Our starting design was a 70-residue minibinder that laid its second and third helices across the strands and loops of a SUKH-3 domain containing protein from Streptomyces. All structures and binding outcomes here were computed, not measured.

The target: MRPRTRPVRHNRSDLMTDNTMAGRWSPKTDRVLREAGWTPQRRVATEQWERTLRESDGFSAHEKVRAFLAEFGGLTFALTGAGAKVALLPFSINPLEGQWESDIFEEMSEYAGTAVYPIGEMAKGHLFLGMAEDGSIFRGRDAVDFFAESGDQALDKLIVGYR

The starting binder: DDELEEIKEKLEALKEAVQNNEIDIRDGFEEILDIFDEFDAEERDEENEEYQEVDKLANEILMMLLSRAQ

Folding the sequences together gives this model.
């Protein structure tokens, strides 16, 4: 005989997962990230990327970018179709997209007023993405602009389709 | 025929359509991504002025589309 009372909602594992979702991004972004291979516990090594970019371009990773790349580095998103405000553009989180592009990231750094480190690309490699020391995100190639206040917001904008 | 010249003509038409609000923004993004596929299939010649001009025009249009999304 099964009890008629509603089941207790608070499974300890579910609460930890929901806490990771709280305030970071939309439910759509959470689903897309998980489909791409993200989990709240995801940690990837960043040392080889850091070494490669330091040797090729003199980039020096700051703490916020190292944390971001450890969680999201290596993920790719083959998005298509309509987003909320813009079309969904494919993108990837891979700092090696910035290899040999130090002049572009120097321009981003001048625009941002602080060092900007490569984190990936969007629009089939036609725009680069970078993270400033305070965690804010910039994009560009020929022209540069501010994109997002944080890596989490950037992912949400890219996946939901905000400019 | 010169594929770069054909690509440039497509980009100039797209730029005008975007500037004049004559194209749905979603269609504009689809078109610029298709043009990127054509352009990326061309032989790279980053020291050629025509290649550089077409490449810069494509990037300009992408940024215009991103700035106009509502």
């Amino acid at each position: 005989m099964r009890p008629r009372t509603r089941p207790v909602r608070h499974n300890r594992s579910d609460l930890m997962t929901d806490n990771t979702m709280a305030g970071r991004w939309s439910p759509k972004t959470d689903r897309v990230l998980r489909e791409a291979g993200w989990t709240p516990q995801r940690r990837v090594a960043t040392e080889q990327w850091e070494r490669t970019l330091r040797e090729s371009d003199g980039f020096s990773a700051h703490e916020k970018v190292r944390a971001f790349l450890a969680e999201f580095g290596g993920l790719t998103f083959a998005l298509t179709g309509a987003g909320a405000k813009v079309a969904l553009l494919p993108f990837s989180i891979n700092p090696l997209e910035g290899q040999w592009e130090s002049d572009i990231f120097e321009e981003m750094s001048e625009y941002a007023g602080t060092a900007v480190y490569p984190i990936g690309e969007m629009a089939k490699g036609h725009l680069f993405l970078g993270m400033a020391e305070d965690g804010s995100i910039f994009r560009g190639r020929d022209a540069v602009d501010f994109f997002a206040e944080s890596g989490d917001q950037a992912l949400d904008k890219l996946i939901v389709g905000y400019r | 025929d010169d594929e770069l010249e054909e690509i440039k003509e497509k980009l100039e038409a797209l730029k005008e359509a975007v500037q004049n609000n004559e194209i749905d923004i979603r269609d504009g993004f689809e078109e610029i991504l298709d043009i990127f596929d054509e352009f990326d299939a061309e032989e790279r010649d980053e020291e050629n002025e025509e290649y550089q001009e077409v490449d810069k025009l494509a990037n300009e249009i992408l940024m215009m589309l991103l700035s106009r999304a509502q």

On the binder's helix 2, Phe29 and Leu33 met a nonpolar patch around the target's Leu89, while Phe36, Asp37 and Asp40 faced its Lys124 and His126. Helix 3 ran past the target's Leu127, Arg139 and Arg141. As we go, residues numbered up to 70 are the binder's, and higher numbers are the target's. Each variant was built on the best design so far, which I'll call the template.

## Leu62Trp

We began on helix 3 with Leu62Trp, enlarging a leucine that rested against the target's Ala123 and Leu127. The variant scored far below the template and could not be placed reliably on the target. Tryptophan may simply have been too bulky for this spot.

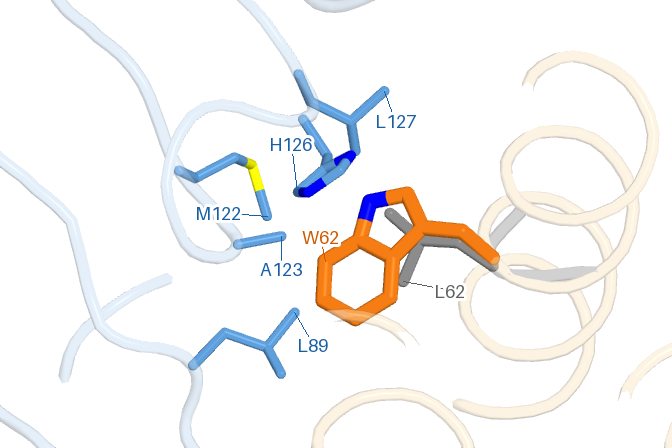
Leu62Trp overlaid on the earlier pose, with the old side chain gray, the new one orange, and target residues, including Ala123 and Leu127, blue. In every panel, a dashed line is a polar contact in that particular model; the text goes by what most predictions agree on, which may be fewer bonds.

## Asp37Tyr

Asp37Tyr replaced an aspartate that formed a salt bridge with the target's Lys124. This variant was predicted to bind more weakly. Its position on the target was uncertain, but a neutral tyrosine cannot keep that charge pair, which probably mattered.

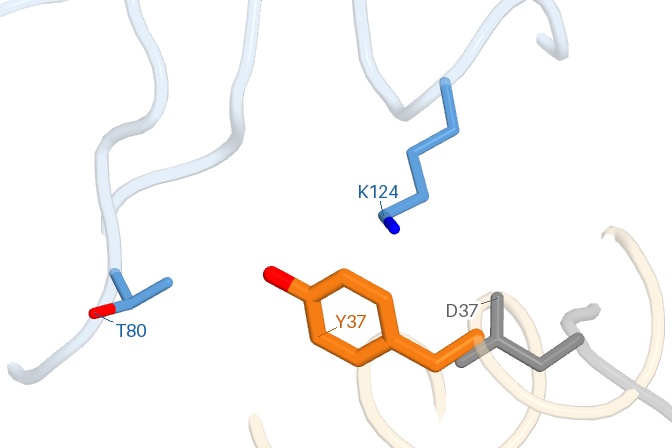
Asp37Tyr beside the target's Thr80 and Lys124.

## Phe36Trp

Phe36Trp enlarged the ring lying against the target's His126. It scored below the template. Tryptophan touched His126 and hydrogen-bonded to it, but Asp40 lost its own bond to that histidine, and Leu33 came away from Leu89. The losses apparently outweighed the gain.

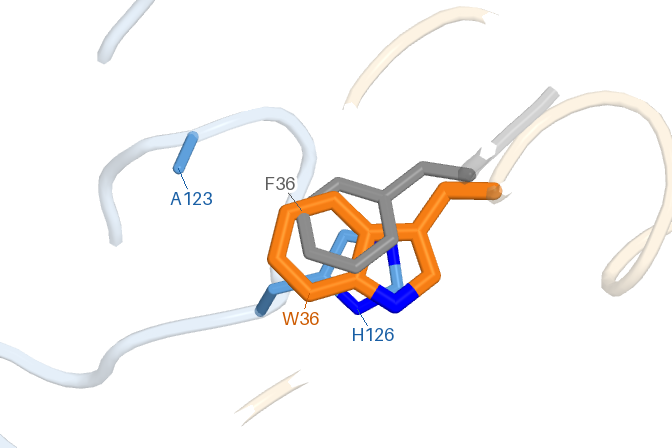
Phe36Trp with the target's Ala123 and His126.

## Asp40Glu

Asp40Glu added one carbon to the side chain that hydrogen-bonded to the target's His126. Predicted binding was weaker, and no trustworthy arrangement of the complex emerged. Since the charge was unchanged, reach and geometry may be what count here.

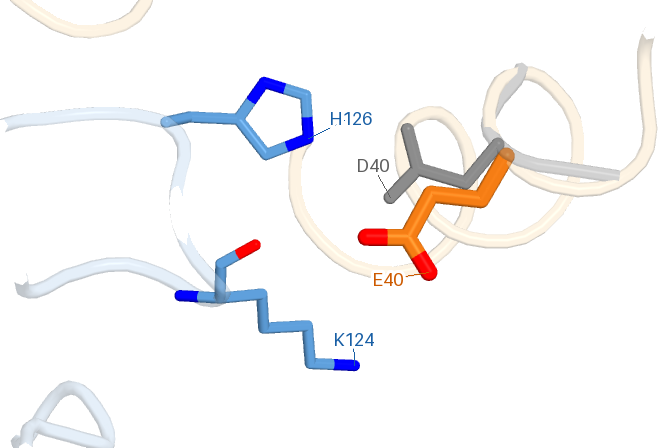
Asp40Glu overlaid on the earlier pose, near the target's Lys124 and His126.

## Met63Trp

Back on helix 3, Met63Trp replaced a methionine that leaned on the target's Leu127. The variant scored above the template and took its place.

Tryptophan kept Leu127, spread across Arg139, Gly140, Ala143, Val144 and Asp145, and hydrogen-bonded to the backbone of Arg141. On helix 2, Leu33 gained contact with Ala123, and Asp37 settled against Lys124. The broad ring seems to have covered surface that methionine left unused, enough to offset the hydrogen bonds lost by Asp55 and Asn59.

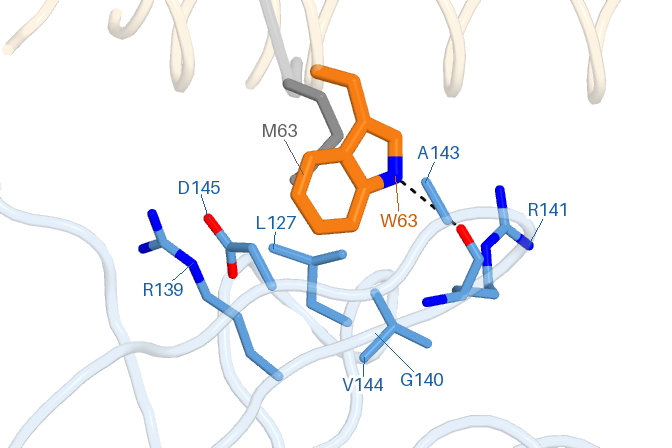
Met63Trp among the target's Leu127, Arg139, Arg141, Ala143 and their neighbors.

## Phe36Trp, with Trp63 in place

Phe36Trp was then tried on the new template, where Phe36 still lay against His126. Again it scored below the template. The larger ring reached Ala123 and bonded to His126, but the Asp40 hydrogen bond disappeared, along with the contacts Leu33 and Asp37 had just gained. Tryptophan here appeared to unsettle its neighbors in both backgrounds.

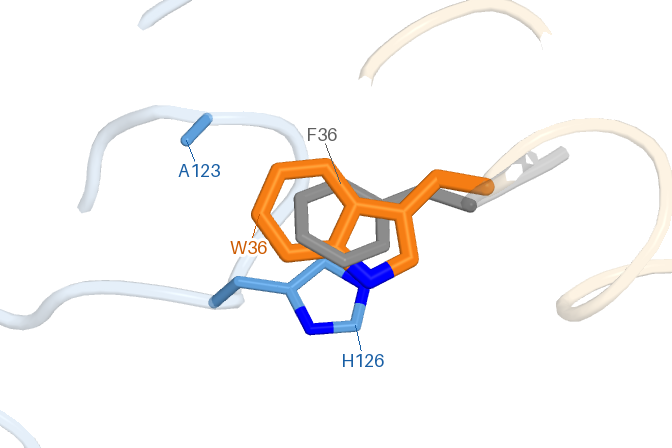
Phe36Trp next to the target's Ala123 and His126.

## Phe36Tyr

Phe36Tyr added just a hydroxyl to the ring facing His126. This scored about level with the template, so phenylalanine stayed. Tyrosine held the same contact, Asp40 kept its bond, and Asn59 regained one to the His126 backbone. A ring of similar shape seemed to be tolerated.

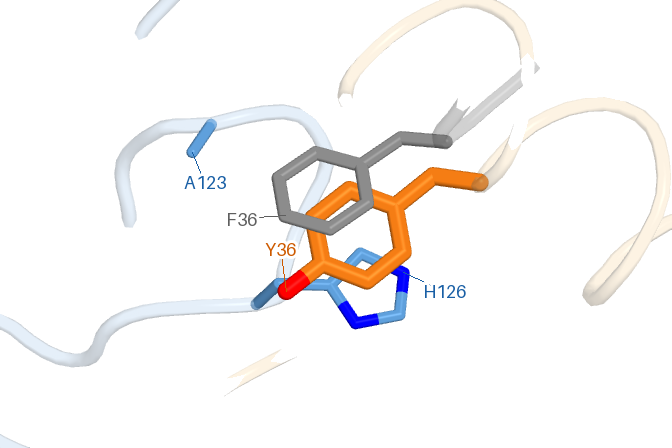
Phe36Tyr alongside the target's Ala123 and His126.

## Leu33Lys + Asp55Asn

Leu33Lys + Asp55Asn changed both helices. Leu33 had nestled against Leu89, Ala123 and Lys124, and Asp55 had formed a salt bridge with Arg141. The pair was predicted to bind far more weakly, with no dependable model of the complex. I would suspect the lysine, a positive charge on a greasy patch beside Lys124, but neither mutation was tested alone.

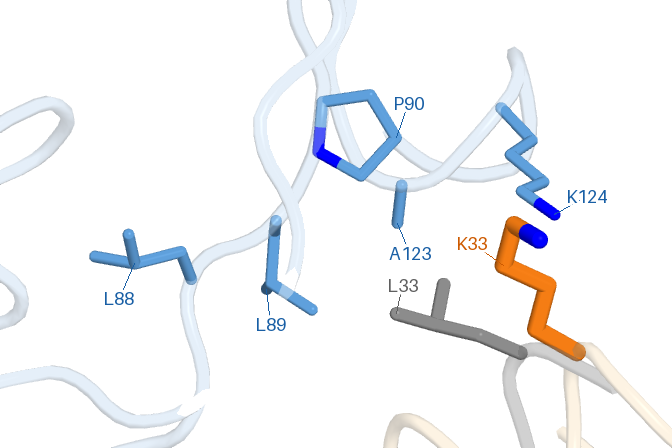
Leu33Lys overlaid on the earlier pose, near the target's Leu89, Pro90, Ala123 and Lys124.

## Leu66Ile

Leu66Ile moved the branch point of a side chain touching the target's Arg139. Predicted binding hardly changed, and the template stood. Isoleucine still met Arg139, while Gln70 gained contact with Arg163 and Ala69 left Val86. Either nonpolar shape apparently served.

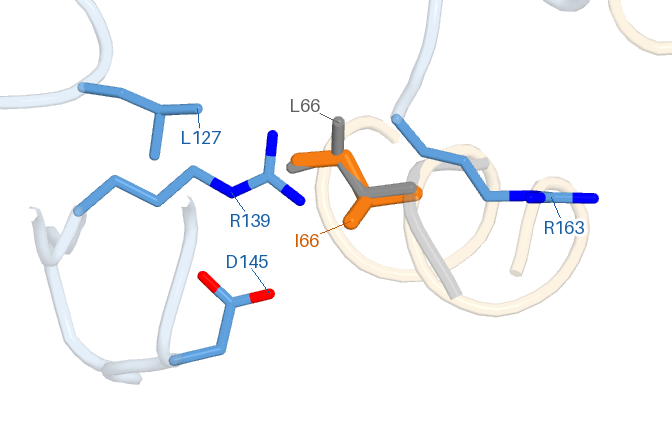
Leu66Ile with the target's Leu127, Arg139, Asp145 and Arg163.

## Trp63Tyr

Trp63Tyr put a smaller aromatic where tryptophan covered Leu127 and much of the stretch from Arg139 to Asp145. It scored below the template. Tyrosine hydrogen-bonded to the Ala143 backbone but lay against only Leu127 and Ala143. Taken with the methionine result, this suggests that the site rewards broad coverage.

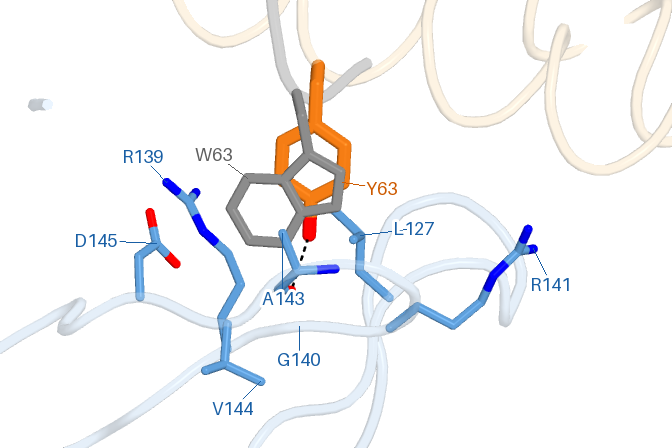
Trp63Tyr among target residues including Leu127, Arg141 and Ala143.

## Asp55Arg

Asp55Arg reversed the charge of the residue salt-bridged to the target's Arg141. The variant was predicted to bind far more tightly and became the template.

Arginine formed a salt bridge with the next target residue, Asp142, although it sat near the positive Arg141, and Asn59 no longer rested against that arginine. Perhaps the long side chain made a better charge pair than aspartate could, but the contacts alone don't explain so large a gain.

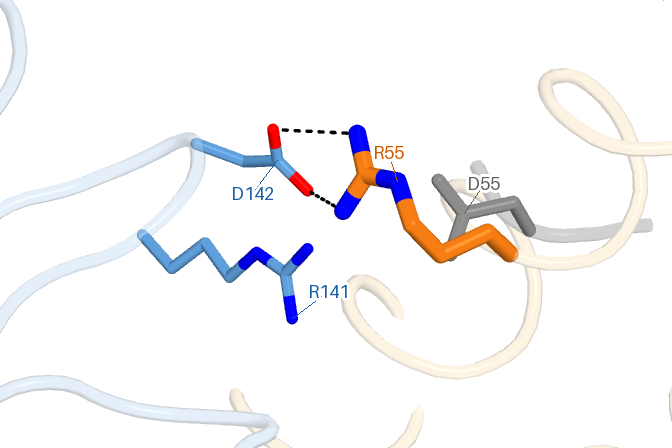
Asp55Arg beside the target's Arg141 and Asp142.

## Phe36His

Phe36His made the ring against His126 smaller and more polar. The result fell below the template. The new histidine touched Lys124 and His126 and hydrogen-bonded to the latter, while Asp40 lost its bond. As with tryptophan, position 36 may have competed with Asp40 for the same partner.

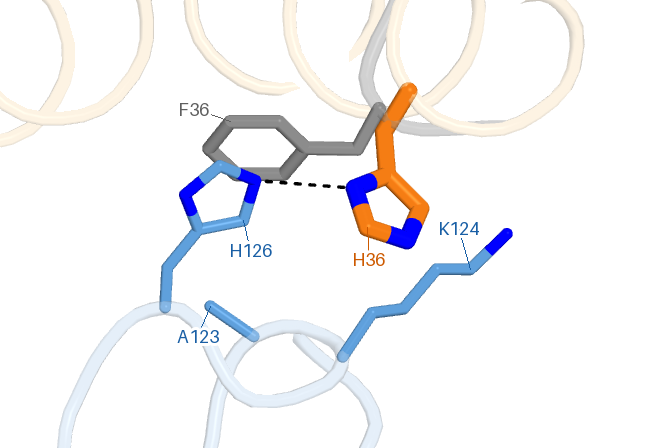
Phe36His with the target's Ala123, Lys124 and His126.

## Arg26Val + Phe29Ala

Arg26Val + Phe29Ala shortened two side chains early in helix 2. In the template, Arg26 bonded to the backbone of Gly83 and Ala84 and touched Val86, while Phe29 covered Val86, Ala87 and Leu89. The pair scored above the template, and both mutations were carried forward.

Val26 settled on Gly81 and Ala82, and Ala29 only grazed Ala87 and Leu89. Ile25 now reached Val86, Gln70 made a backbone hydrogen bond with Lys85, and Leu66 eased off Arg139. Smaller side chains may have let this target loop fit more comfortably, though we can't credit either mutation separately.

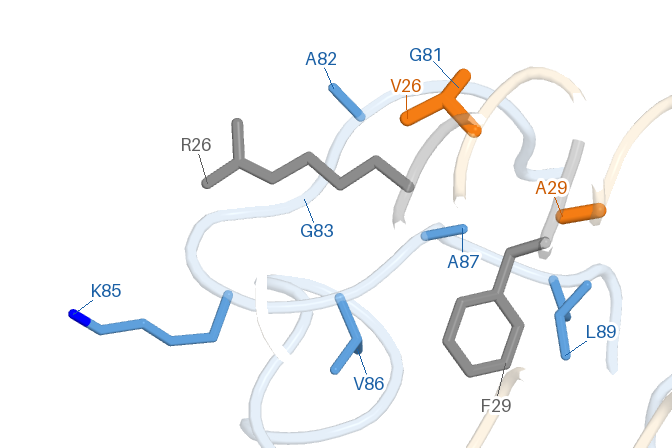
Arg26Val + Phe29Ala along target residues including Gly81, Ala82, Val86 and Leu89.

## Phe36Ser

Phe36Ser removed the ring facing His126 altogether. Binding was predicted to be weaker. Serine hydrogen-bonded to His126, but Asp40 again lost its bond, and Asn59 traded its bonds to Arg141 and Asp142 for one to the His126 backbone. A small polar group was probably a poor substitute for the ring and the network around it.

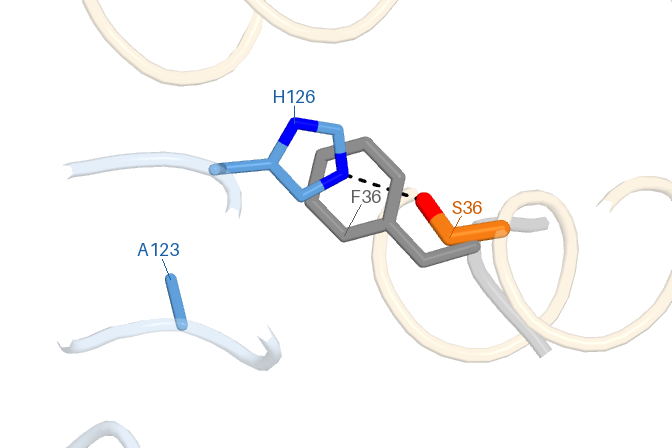
Phe36Ser near the target's Ala123 and His126.

## Leu33Val

Leu33Val trimmed a leucine that by now touched Leu89, Pro90, Ala123 and Lys124. This variant scored below the template. Valine kept only Pro90 and Lys124, and Ile25 slipped off Val86. Spanning this patch likely takes leucine's extra length.

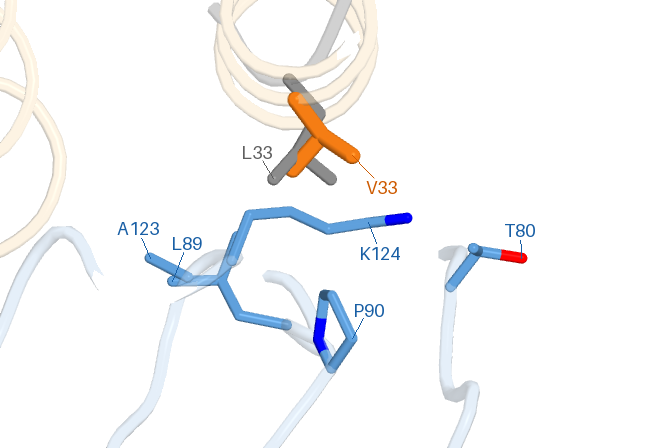
Leu33Val among the target's Leu89, Pro90, Ala123 and Lys124.

## Phe36Val + Leu66Glu

Phe36Val + Leu66Glu replaced the ring on His126 and a leucine that lightly brushed Val86, Leu89, Met122, Leu127, Arg139 and Arg163. Together they scored far below the template.

Valine still touched His126, and glutamate formed salt bridges with Arg139 and Arg163, yet Asp40 lost its hydrogen bond and Leu33 left Pro90. The missing ring, a charge beside nonpolar residues, or both could have been responsible.

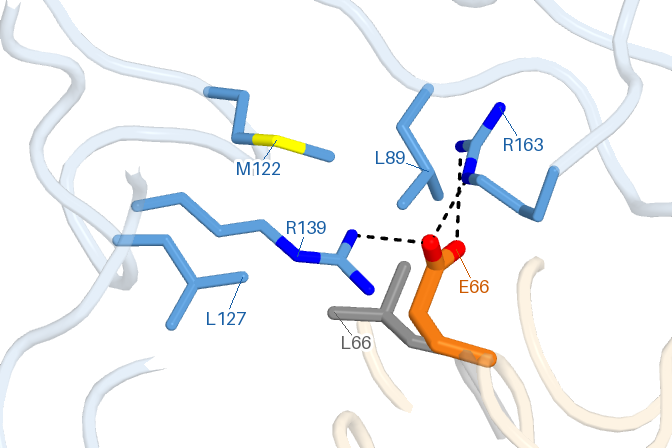
Leu66Glu with the target's Leu89, Met122, Leu127, Arg139 and Arg163.

## What this target wants

The best design carried Arg26Val + Phe29Ala + Asp55Arg + Met63Trp. It had a confidently modelled interface and was predicted to bind far more tightly than the start.

Its sequence: DDELEEIKEKLEALKEAVQNNEIDIVDGAEEILDIFDEFDAEERDEENEEYQEVRKLANEILWMLLSRAQ

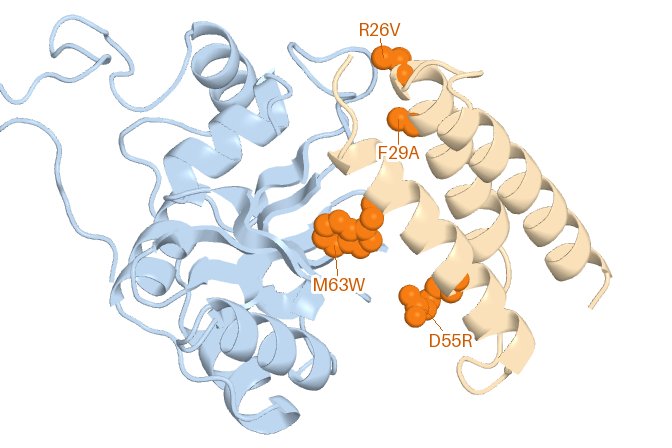
The final complex, with the target pale blue, the binder pale orange, and side chains that differ from the start as orange spheres.

So what should you take away? On helix 3, the predictions favored a broad tryptophan at 63, covering the target's Leu127 and the surface from Arg139 to Asp145, and an arginine at 55 to reach Asp142. Leucine suited 62, and either leucine or isoleucine served at 66.

On helix 2, they favored leucine at 33 on the nonpolar patch, aspartates at 37 and 40 for Lys124 and His126, and phenylalanine or tyrosine at 36. Near the target's loop, they preferred valine at 26 and alanine at 29, taken together.

They argued against tryptophan's bulk at 62 and, less certainly because those mutations came in pairs, against charges at 33 and 66. They also discouraged chasing a new hydrogen bond at 36: every variant there that cost Asp40 its bond to His126 scored below its template.